# Reading an antibody interface on ribosomal protein bS6

The surface in question is a patch of helices and neighbouring loops, where charged side chains mingle with hydrophobic ones. It belongs to bS6, a small ribosomal subunit protein from Actinomycetota, and an antibody Fv covers it. All complexes here are models, and all binding outcomes are predictions drawn from them, not measurements.

Target: MTKGGDAVLRQYELMTIHRPELTEGEYQQKVSELSEFLANQGAVNHETDSWGKRRLAYKIDHVSEGYYTVSRFESAPAAVDALRRVLSLADDVLRHKVVRPES

Starting design: VH: EVQLQQSGAELVRPGALVKLSCKASGFTFTYYYLHWVKQRPEQGLEWIGWILLLSGKTIYDPRFRGKASITADTSSNTAYLQLSSLTSEDAAVYYCATRLLFSSRAMKYWGQGTTLTVSA VL: DIQMTQSPSSLFASLGGKVTITCKASQDIYTTVAWFQHKPGKGPRLLIHYASRLRPGIPSRFSGSGSGRDYSFSISNLEPEDIATYYCLQYYDLWTFGGGTKLEIK

Backbone model:
Amino acid sequence: MTKGGDAVLRQYELMTIHRPELTEGEYQQKVSELSEFLANQGAVNHETDSWGKRRLAYKIDHVSEGYYTVSRFESAPAAVDALRRVLSLADDVLRHKVVRPES
Amino acid sequence: EVQLQQSGAELVRPGALVKLSCKASGFTFTYYYLHWVKQRPEQGLEWIGWILLLSGKTIYDPRFRGKASITADTSSNTAYLQLSSLTSEDAAVYYCATRLLFSSRAMKYWGQGTTLTVSA
Amino acid sequence: DIQMTQSPSSLFASLGGKVTITCKASQDIYTTVAWFQHKPGKGPRLLIHYASRLRPGIPSRFSGSGSGRDYSFSISNLEPEDIATYYCLQYYDLWTFGGGTKLEIK
């Protein structure tokens, strides 16, 4: 446990919903891209849980289902800021949300 | 708006080497894949390969391995296509194109093309 | 590698009419197909991806459909600005373009 050091890593949980038109293989490639992006931004201990294609509580961009992914990782806040920016621009990401889980 | 500006036309001799450039503006360069595509007169489009600007990783169509080399300079927002051992079959228009990380693999933004002529 | 066979290689059509272009993949590509418009002196323009999803800002007279190996692209209500060469692109495994279709309007 690091206290008062030069870098402070925080735990984050990211939920993403990807477009349902993706094939299973293409979806897994997107999940792989996410892992590579996080590693490049200095994130560690990342774990990914793919929930598969699921119905949405409400339509987003005229679709009623999507691929749910939950990722957990530790990173500096700057990595999360970069992640939010890229995901907001991504055509294949219907929604993303980052939270800090209870420790 | 995303814009890609390619270098001017090149006239080179067989056996030579050429380096084409593609300068990007209007976006965070490192969040994109940059692709190169070849178009020969009357023959349509051929994909050459890409570079992921975040990591420098490259992938090539097998037909272009040993012929093409893709690099980038993130400080100048410029990607390069180097073609070696030029022959008449390399004479073509070359396009750069980009797609965002986490998005469709179909290339959305394209440069204007660079004409390469190979003559003795 | 995946081959894309695009038909026809050229088309003539009338203003206000409709044309259809097809691409057949050498294997299933699971709707990972895009359609591009290409005019001389410019880079290609992405019209459709995922076989049928129209890009923002592209007129609804452009459409795409298909599954498995067989994909179609149509332009209805043809306008003079539609004179161009059209290409399909598979992006399931690497990237492969079809041979192109030159569209001319009388």

H: and L: mark the binder's heavy and light chains, each numbered sequentially. Residues without a prefix, such as H18 or L22, are the target's. Each mutant is compared with the baseline, the best design so far.

## The light-chain edge and the centre

L:T32, in CDR-L1, only grazes E26. Should L:T32K be kept or cut?

Keep it: predicted binding improves, and this mutant becomes the baseline. The lysine packs against E26, forms a salt bridge with it and hydrogen-bonds to the E21 backbone. Its length and charge probably suit this acidic edge. Elsewhere, the H:S104 backbone gains a hydrogen bond to D91, while L:R55 loses its salt bridge there.

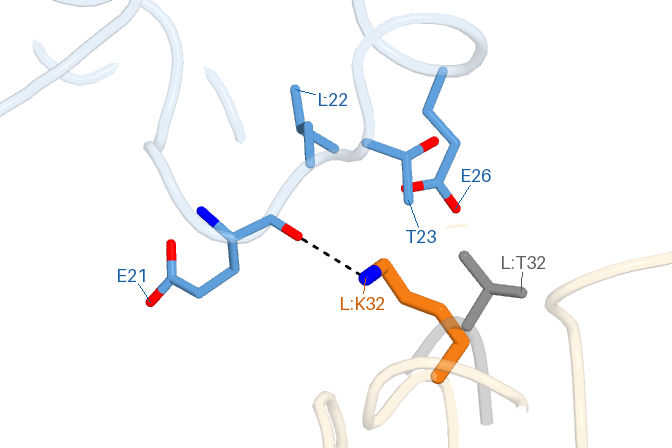
L:T32K beside E21, L22, T23 and E26, with the old side chain gray, the new one orange and target residues blue. Dashes in these pictures mark polar contacts in a single prediction; the text counts only contacts that most of the models share.

H:Y31, in CDR-H1, rests on F37 and V86. H:F102, in CDR-H3, nestles among E33, L34, F37, V86 and L87, with backbone hydrogen bonds to E33 and D92. How do H:Y31V and H:F102K change binding?

They severely erode predicted binding, and no reliable complex emerges. Burying a charge in a largely hydrophobic pocket is a plausible cost, although the smaller valine may contribute.

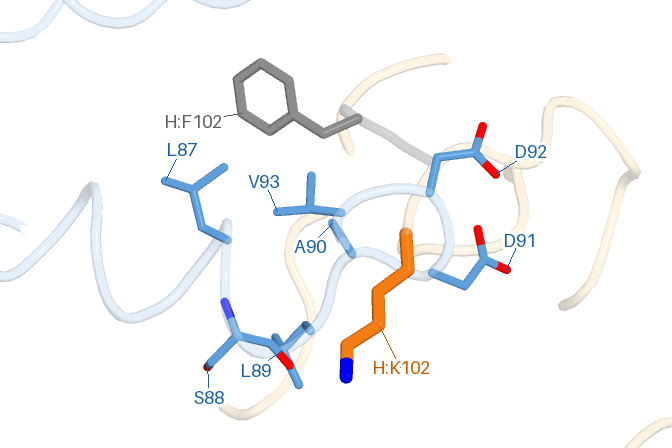
H:F102K overlaid on the baseline's pose, near L87, A90, D91, D92 and V93.

In CDR-L2, L:Y50 packs against D92 and hydrogen-bonds to it. L:R53 lies against the like-charged R19 and hydrogen-bonds to the D91 backbone. What happens to affinity with L:Y50F and L:R53L?

Predicted affinity falls sharply. The phenylalanine shifts to E21 and L22, the leucine hardly reaches R19, and H:S103 and H:S104 lose their bonds to D91, though H:S104 gains one to D92. Both substitutions remove polar groups, which this acidic loop probably needs as partners.

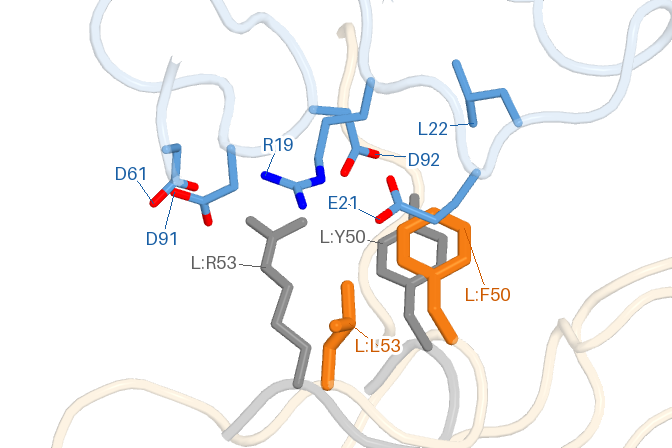
L:Y50F and L:R53L near R19, E21, L22, D91 and D92.

H:L101, in CDR-H3, leans on E33, while L:R53 meets R19 and D91. Would H:L101N with L:R53L make a stronger or weaker binder?

Much weaker, by prediction, with no trustworthy pose. Lost hydrophobic packing in CDR-H3 and a lost hydrogen bond in CDR-L2 could each be responsible.

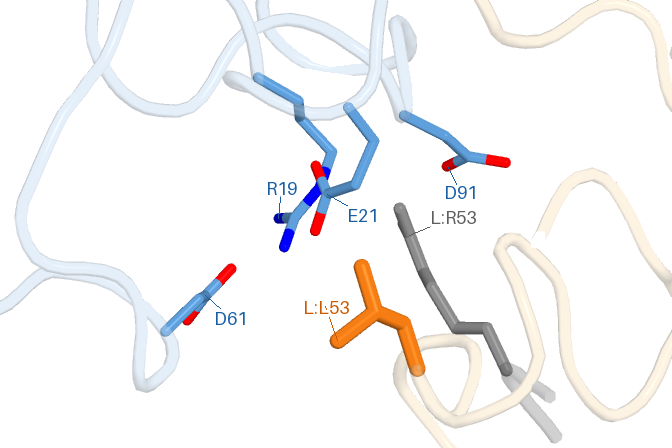
L:R53L near R19, E21, D61 and D91.

## The heavy-chain rim and the loops it flanks

Neither H:T28 in CDR-H1 nor H:K57 in CDR-H2 makes lasting contact with the target. Do H:T28I and H:K57R sacrifice binding strength?

No, predicted strength improves, and both join the baseline. The arginine forms a salt bridge with E36, the isoleucine brushes R85, and the H:L54 backbone gains a hydrogen bond to N40. Arginine's broad charged tip may catch E36 more readily than lysine's, but the two substitutions are not tested separately.

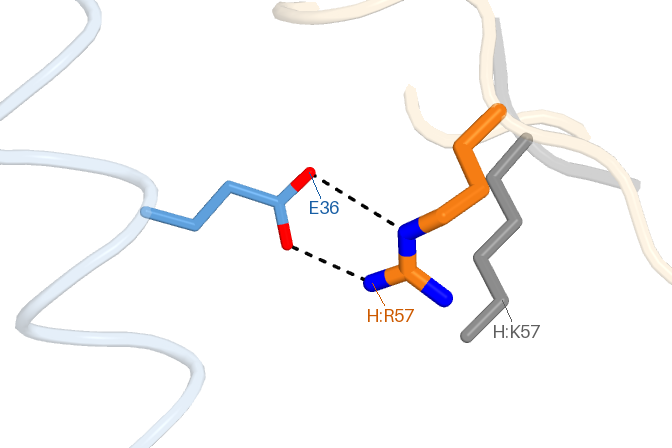
H:K57R beside E36.

H:F102 still fills the pocket lined by L34, F37, V86 and L87. What does H:F102R alone do to binding?

It greatly weakens predicted binding, and the model finds no convincing pose. With only one substitution, the cause lies at this position. As with lysine, a long, charged side chain seems hard to accommodate here.

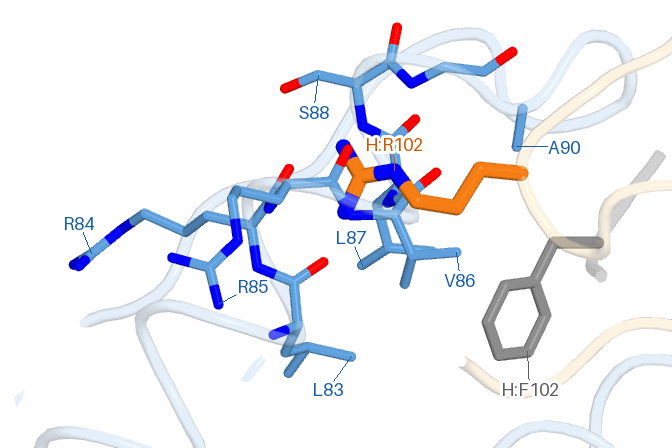
H:F102R overlaid on the baseline's pose, near R85, V86, L87, L89 and A90.

H:R99, at the base of CDR-H3, just reaches E33, and L:Y50 bonds to D92. Are H:R99S and L:Y50W worth keeping?

Cut them: predicted binding worsens. The serine has no stable contact, and the tryptophan moves to E21 and L22, as phenylalanine did. H:L100 also leaves V86, and L:R53 releases D91. A larger ring apparently cannot replace the tyrosine hydroxyl, though the serine's share is unknown.

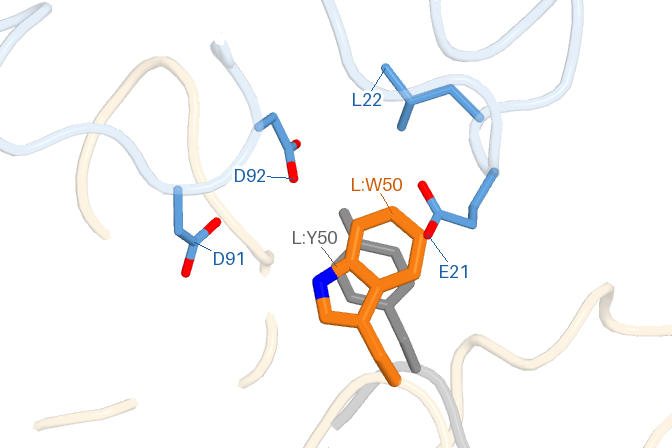
L:Y50W near E21, L22, D91 and D92.

H:R57 pairs with E36, and L:Y50 with D92. In brief, how do H:R57E and L:Y50N affect binding?

They erode it badly in the prediction, leaving no dependable pose. Glutamate would be expected to repel E36, and asparagine may be too short to reach D92.

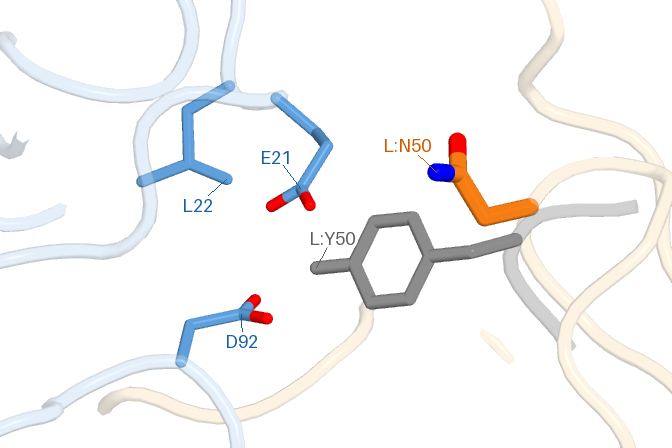
L:Y50N near E21, L22 and D92.

## Along the E33 helix and out to the light chain

H:L52, in CDR-H2, sits against E36. How does affinity respond to H:L52W?

Predicted affinity falls. The tryptophan touches both E33 and E36, but its neighbours pay: H:L54 loses its packing on E36 and its bond to N40, and H:S55 loses a hydrogen bond to E36. The bulky ring probably pushes the loop off the helix.

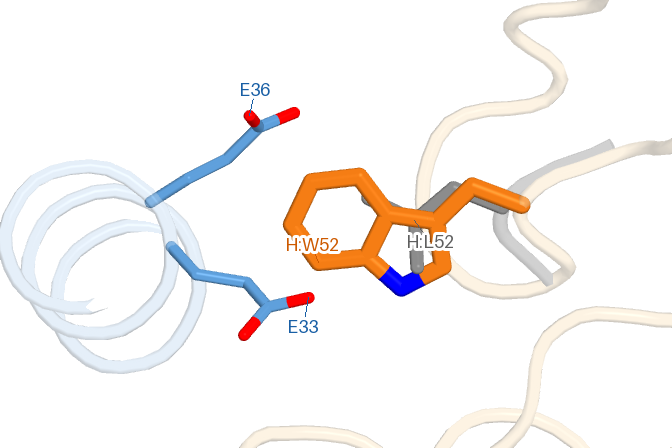
H:L52W beside E33 and E36.

H:Y33, in CDR-H1, packs against E33 and hydrogen-bonds to it. H:S103, in CDR-H3, links K30 to the D91 backbone through hydrogen bonds. Is a mutant with H:Y33N and H:S103W stronger or weaker?

It is predicted to be far weaker, and cannot be placed with confidence. Asparagine may fall short of E33, while tryptophan lacks serine's hydroxyl and may crowd the gap between helix and loop.

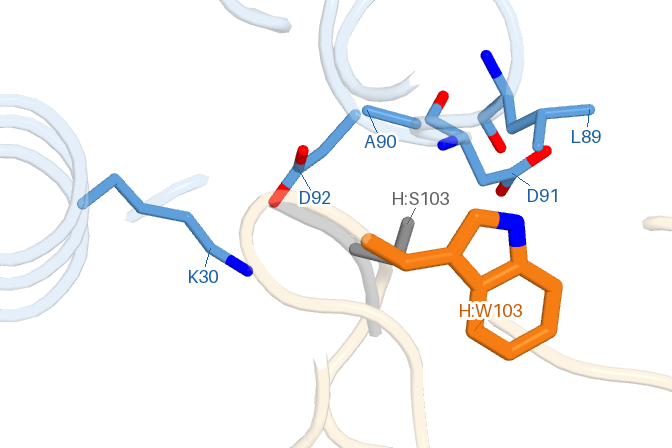
H:S103W near K30, L89, A90, D91 and D92.

H:R57 holds its salt bridge to E36, and L:Y92, in CDR-L3, lies against E26. Do H:R57K and L:Y92L cost binding strength?

Yes, a great deal of predicted strength is lost. The restored lysine again makes no lasting contact, and the leucine merely skims T23. H:L54 loses its bond to N40, and H:R99 comes close to the like-charged K30. Loosening both ends of the interface at once may explain the size of the drop.

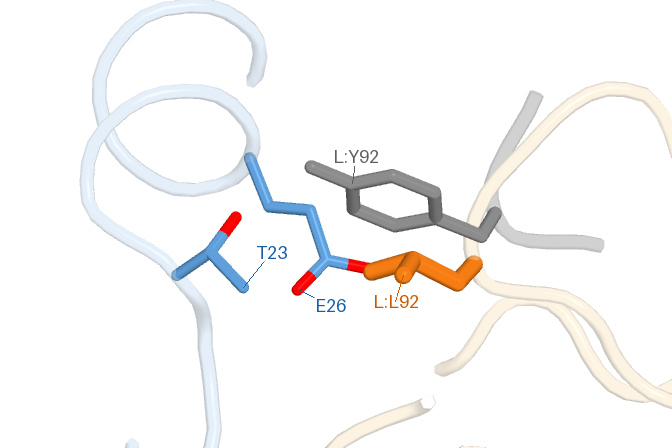
L:Y92L near T23 and E26.

L:R53 bonds to the D91 backbone but lies beside the positive R19. What does the neutral substitution L:R53M do to binding?

It weakens modelled binding. Methionine scarcely touches R19 and cannot supply the bond to D91. Arginine's packing and polar reach near the acidic loop seem to outweigh any repulsion, which also fits both mutants carrying leucine here.

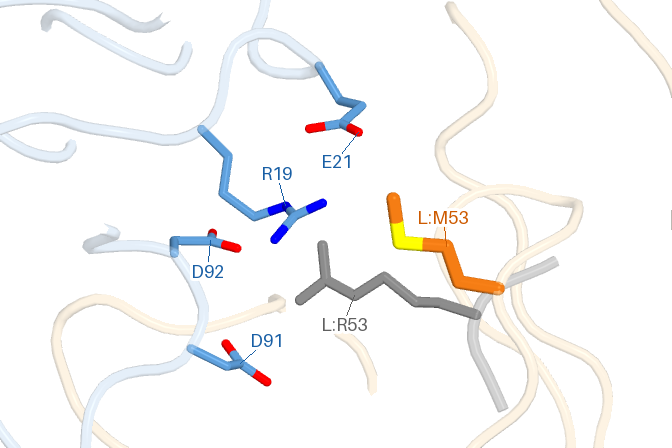
L:R53M near R19, E21, D91 and D92.

## The central pocket and its surroundings

H:L52 touches E36, and H:F102 occupies the pocket beside L34, F37, V86 and L87. What is the call on H:L52Y with H:F102M?

Cut them: predicted binding is much worse. Methionine keeps most of the pocket contacts but loses F37 and the backbone bond to D92. The tyrosine stays on E36, yet H:L54 lets go of E36 and N40, as it did beside tryptophan, and H:Y33 loses its bond to E33. New salt bridges from H:R99 to E33 and L:R53 to D92 evidently do not compensate.

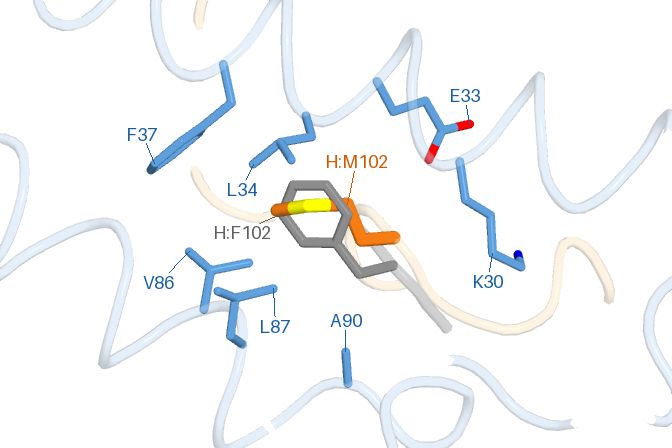
H:F102M among K30, E33, L34, F37, V86 and L87.

Starting again from H:L52 on E36 and H:F102 in the pocket, how do H:L52F and H:F102H change binding?

They sharply erode predicted binding, and no credible pose results. Every ring tried at H:52 has accompanied a loss, so crowding is plausible, and histidine's own effect remains unresolved.

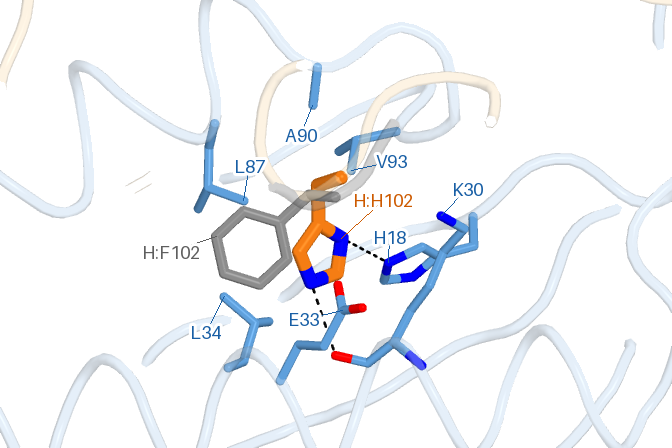
H:F102H near H18, K30, E33, L34, L87 and V93.

H:Y31 now packs against F37 and V86 and hydrogen-bonds to R85 and the A82 backbone, while H:R99 grazes E33. What change in affinity follows H:Y31D and H:R99H?

Predicted affinity rises, and both enter the baseline. The aspartate forms a salt bridge with R85 and stays against V86, and H:I28 settles onto R85. The histidine makes no steady contact, and L:R53 loses its bond to D91. Charge pairing with R85 is the likeliest gain, although removing an arginine near K30 could also help.

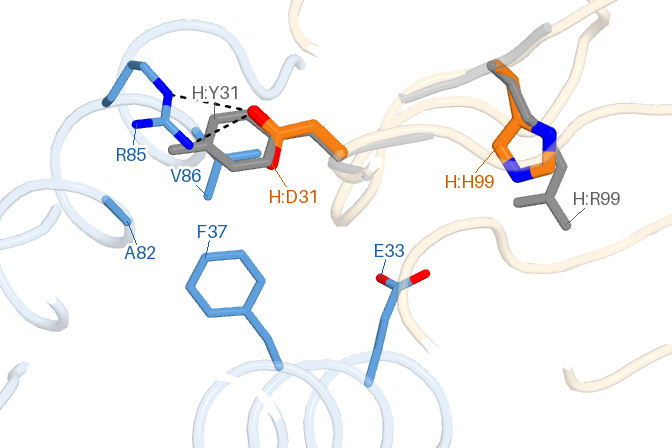
H:Y31D and H:R99H near E33, F37, A82, R85 and V86.

H:R57 bridges to E36, and H:L101 rests on E33 and F37. Would H:R57G with H:L101F bind more strongly or more weakly?

Far more weakly, the prediction says, with no settled pose. Glycine gives up the salt bridge, and phenylalanine may be too large for the space leucine fills.

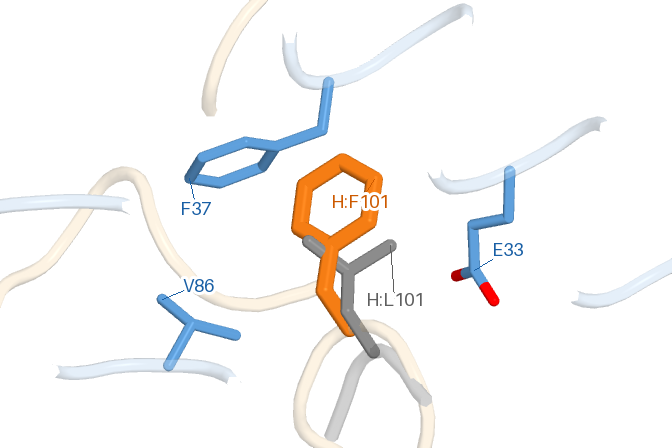
H:L101F near E33, F37 and V86.

H:S104, in CDR-H3, bonds to D91 through its backbone, and the framework residue L:H49 lightly touches the same aspartate. Do H:S104K and L:H49Y sacrifice binding strength?

Yes, predicted strength drops steeply. The lysine keeps the backbone bond and adds packing and a salt bridge with D91, while the tyrosine has no lasting contact. These contacts do not explain the loss.

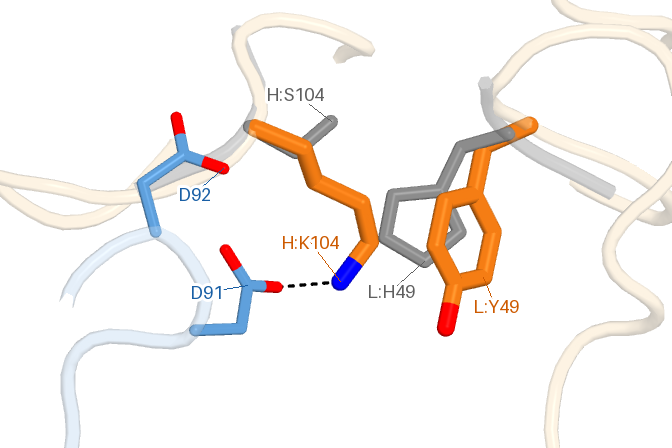
H:S104K and L:H49Y near D91 and D92.

H:L54, in CDR-H2, lies across E36, F37 and N40, with a backbone bond to N40. H:F102 packs against E33, L34, F37, V86 and L87. What do H:L54F and H:F102N do to binding?

They strengthen predicted binding, and both are carried forward. H:F54 keeps the leucine's contacts with a broader side chain. H:N102 retains the backbone bonds to E33 and D92, packs against K30, L34 and V93, and adds hydrogen bonds to H18, E33 and the K30 backbone. H:L101 picks up V86 as H:L100 leaves it, and H:S55 loses its bond to E36.

The pocket appears to have a polar side that a short, neutral amide can satisfy, perhaps better than the larger residues tried there. Neither substitution is tested alone, so the credit cannot be divided.

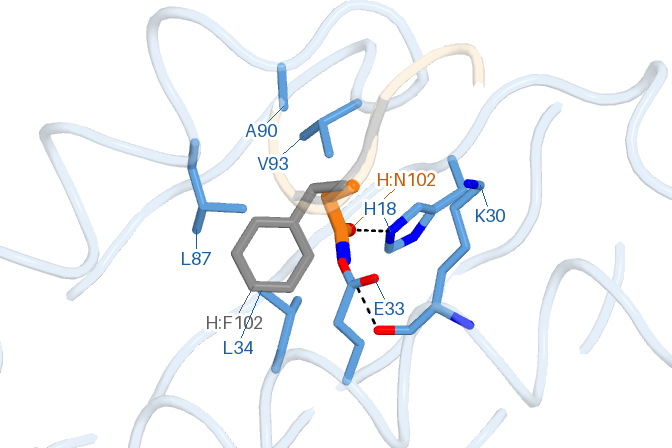
H:F102N among H18, K30, E33, L34, L87 and V93.

## What the bS6 surface asks of a binder

That last mutant is the best overall, with a confidently modelled interface and far better predicted binding than the starting design. It carries L:T32K, H:T28I, H:K57R, H:Y31D, H:R99H, H:L54F and H:F102N.

Final design: VH: EVQLQQSGAELVRPGALVKLSCKASGFIFTDYYLHWVKQRPEQGLEWIGWILLFSGRTIYDPRFRGKASITADTSSNTAYLQLSSLTSEDAAVYYCATHLLNSSRAMKYWGQGTTLTVSA VL: DIQMTQSPSSLFASLGGKVTITCKASQDIYTKVAWFQHKPGKGPRLLIHYASRLRPGIPSRFSGSGSGRDYSFSISNLEPEDIATYYCLQYYDLWTFGGGTKLEIK

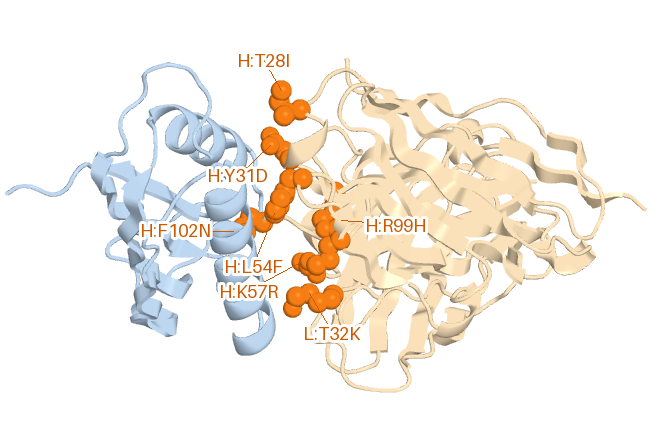
The whole final complex, with the target pale blue, the binder pale orange and side chains that differ from the start shown as orange spheres.

At the centre, the predictions favor a CDR-H3 that combines packing with hydrogen bonds. Leucines at H:100 and H:101 cover L89, A90, F37 and V86, and serines at H:103 and H:104 hold the D91 loop. H:102 takes phenylalanine or, alongside H:F54, an asparagine that reaches H18 and E33.

Around the rim, they favor complementary charges: lysine at L:32 for E26, arginine at H:57 for E36 and aspartate at H:31 for R85. They also favor keeping the tyrosines at H:33, L:50 and L:92 against E33, D92 and E26, and arginine at L:53 despite nearby R19, though several of these preferences rest on paired substitutions.

They disfavor long, positive side chains at H:102, aromatic bulk at H:52, and the removal of polar groups from CDR-L2. An added salt bridge is no guarantee of better predicted binding, so each new contact has to be weighed against what changes around it.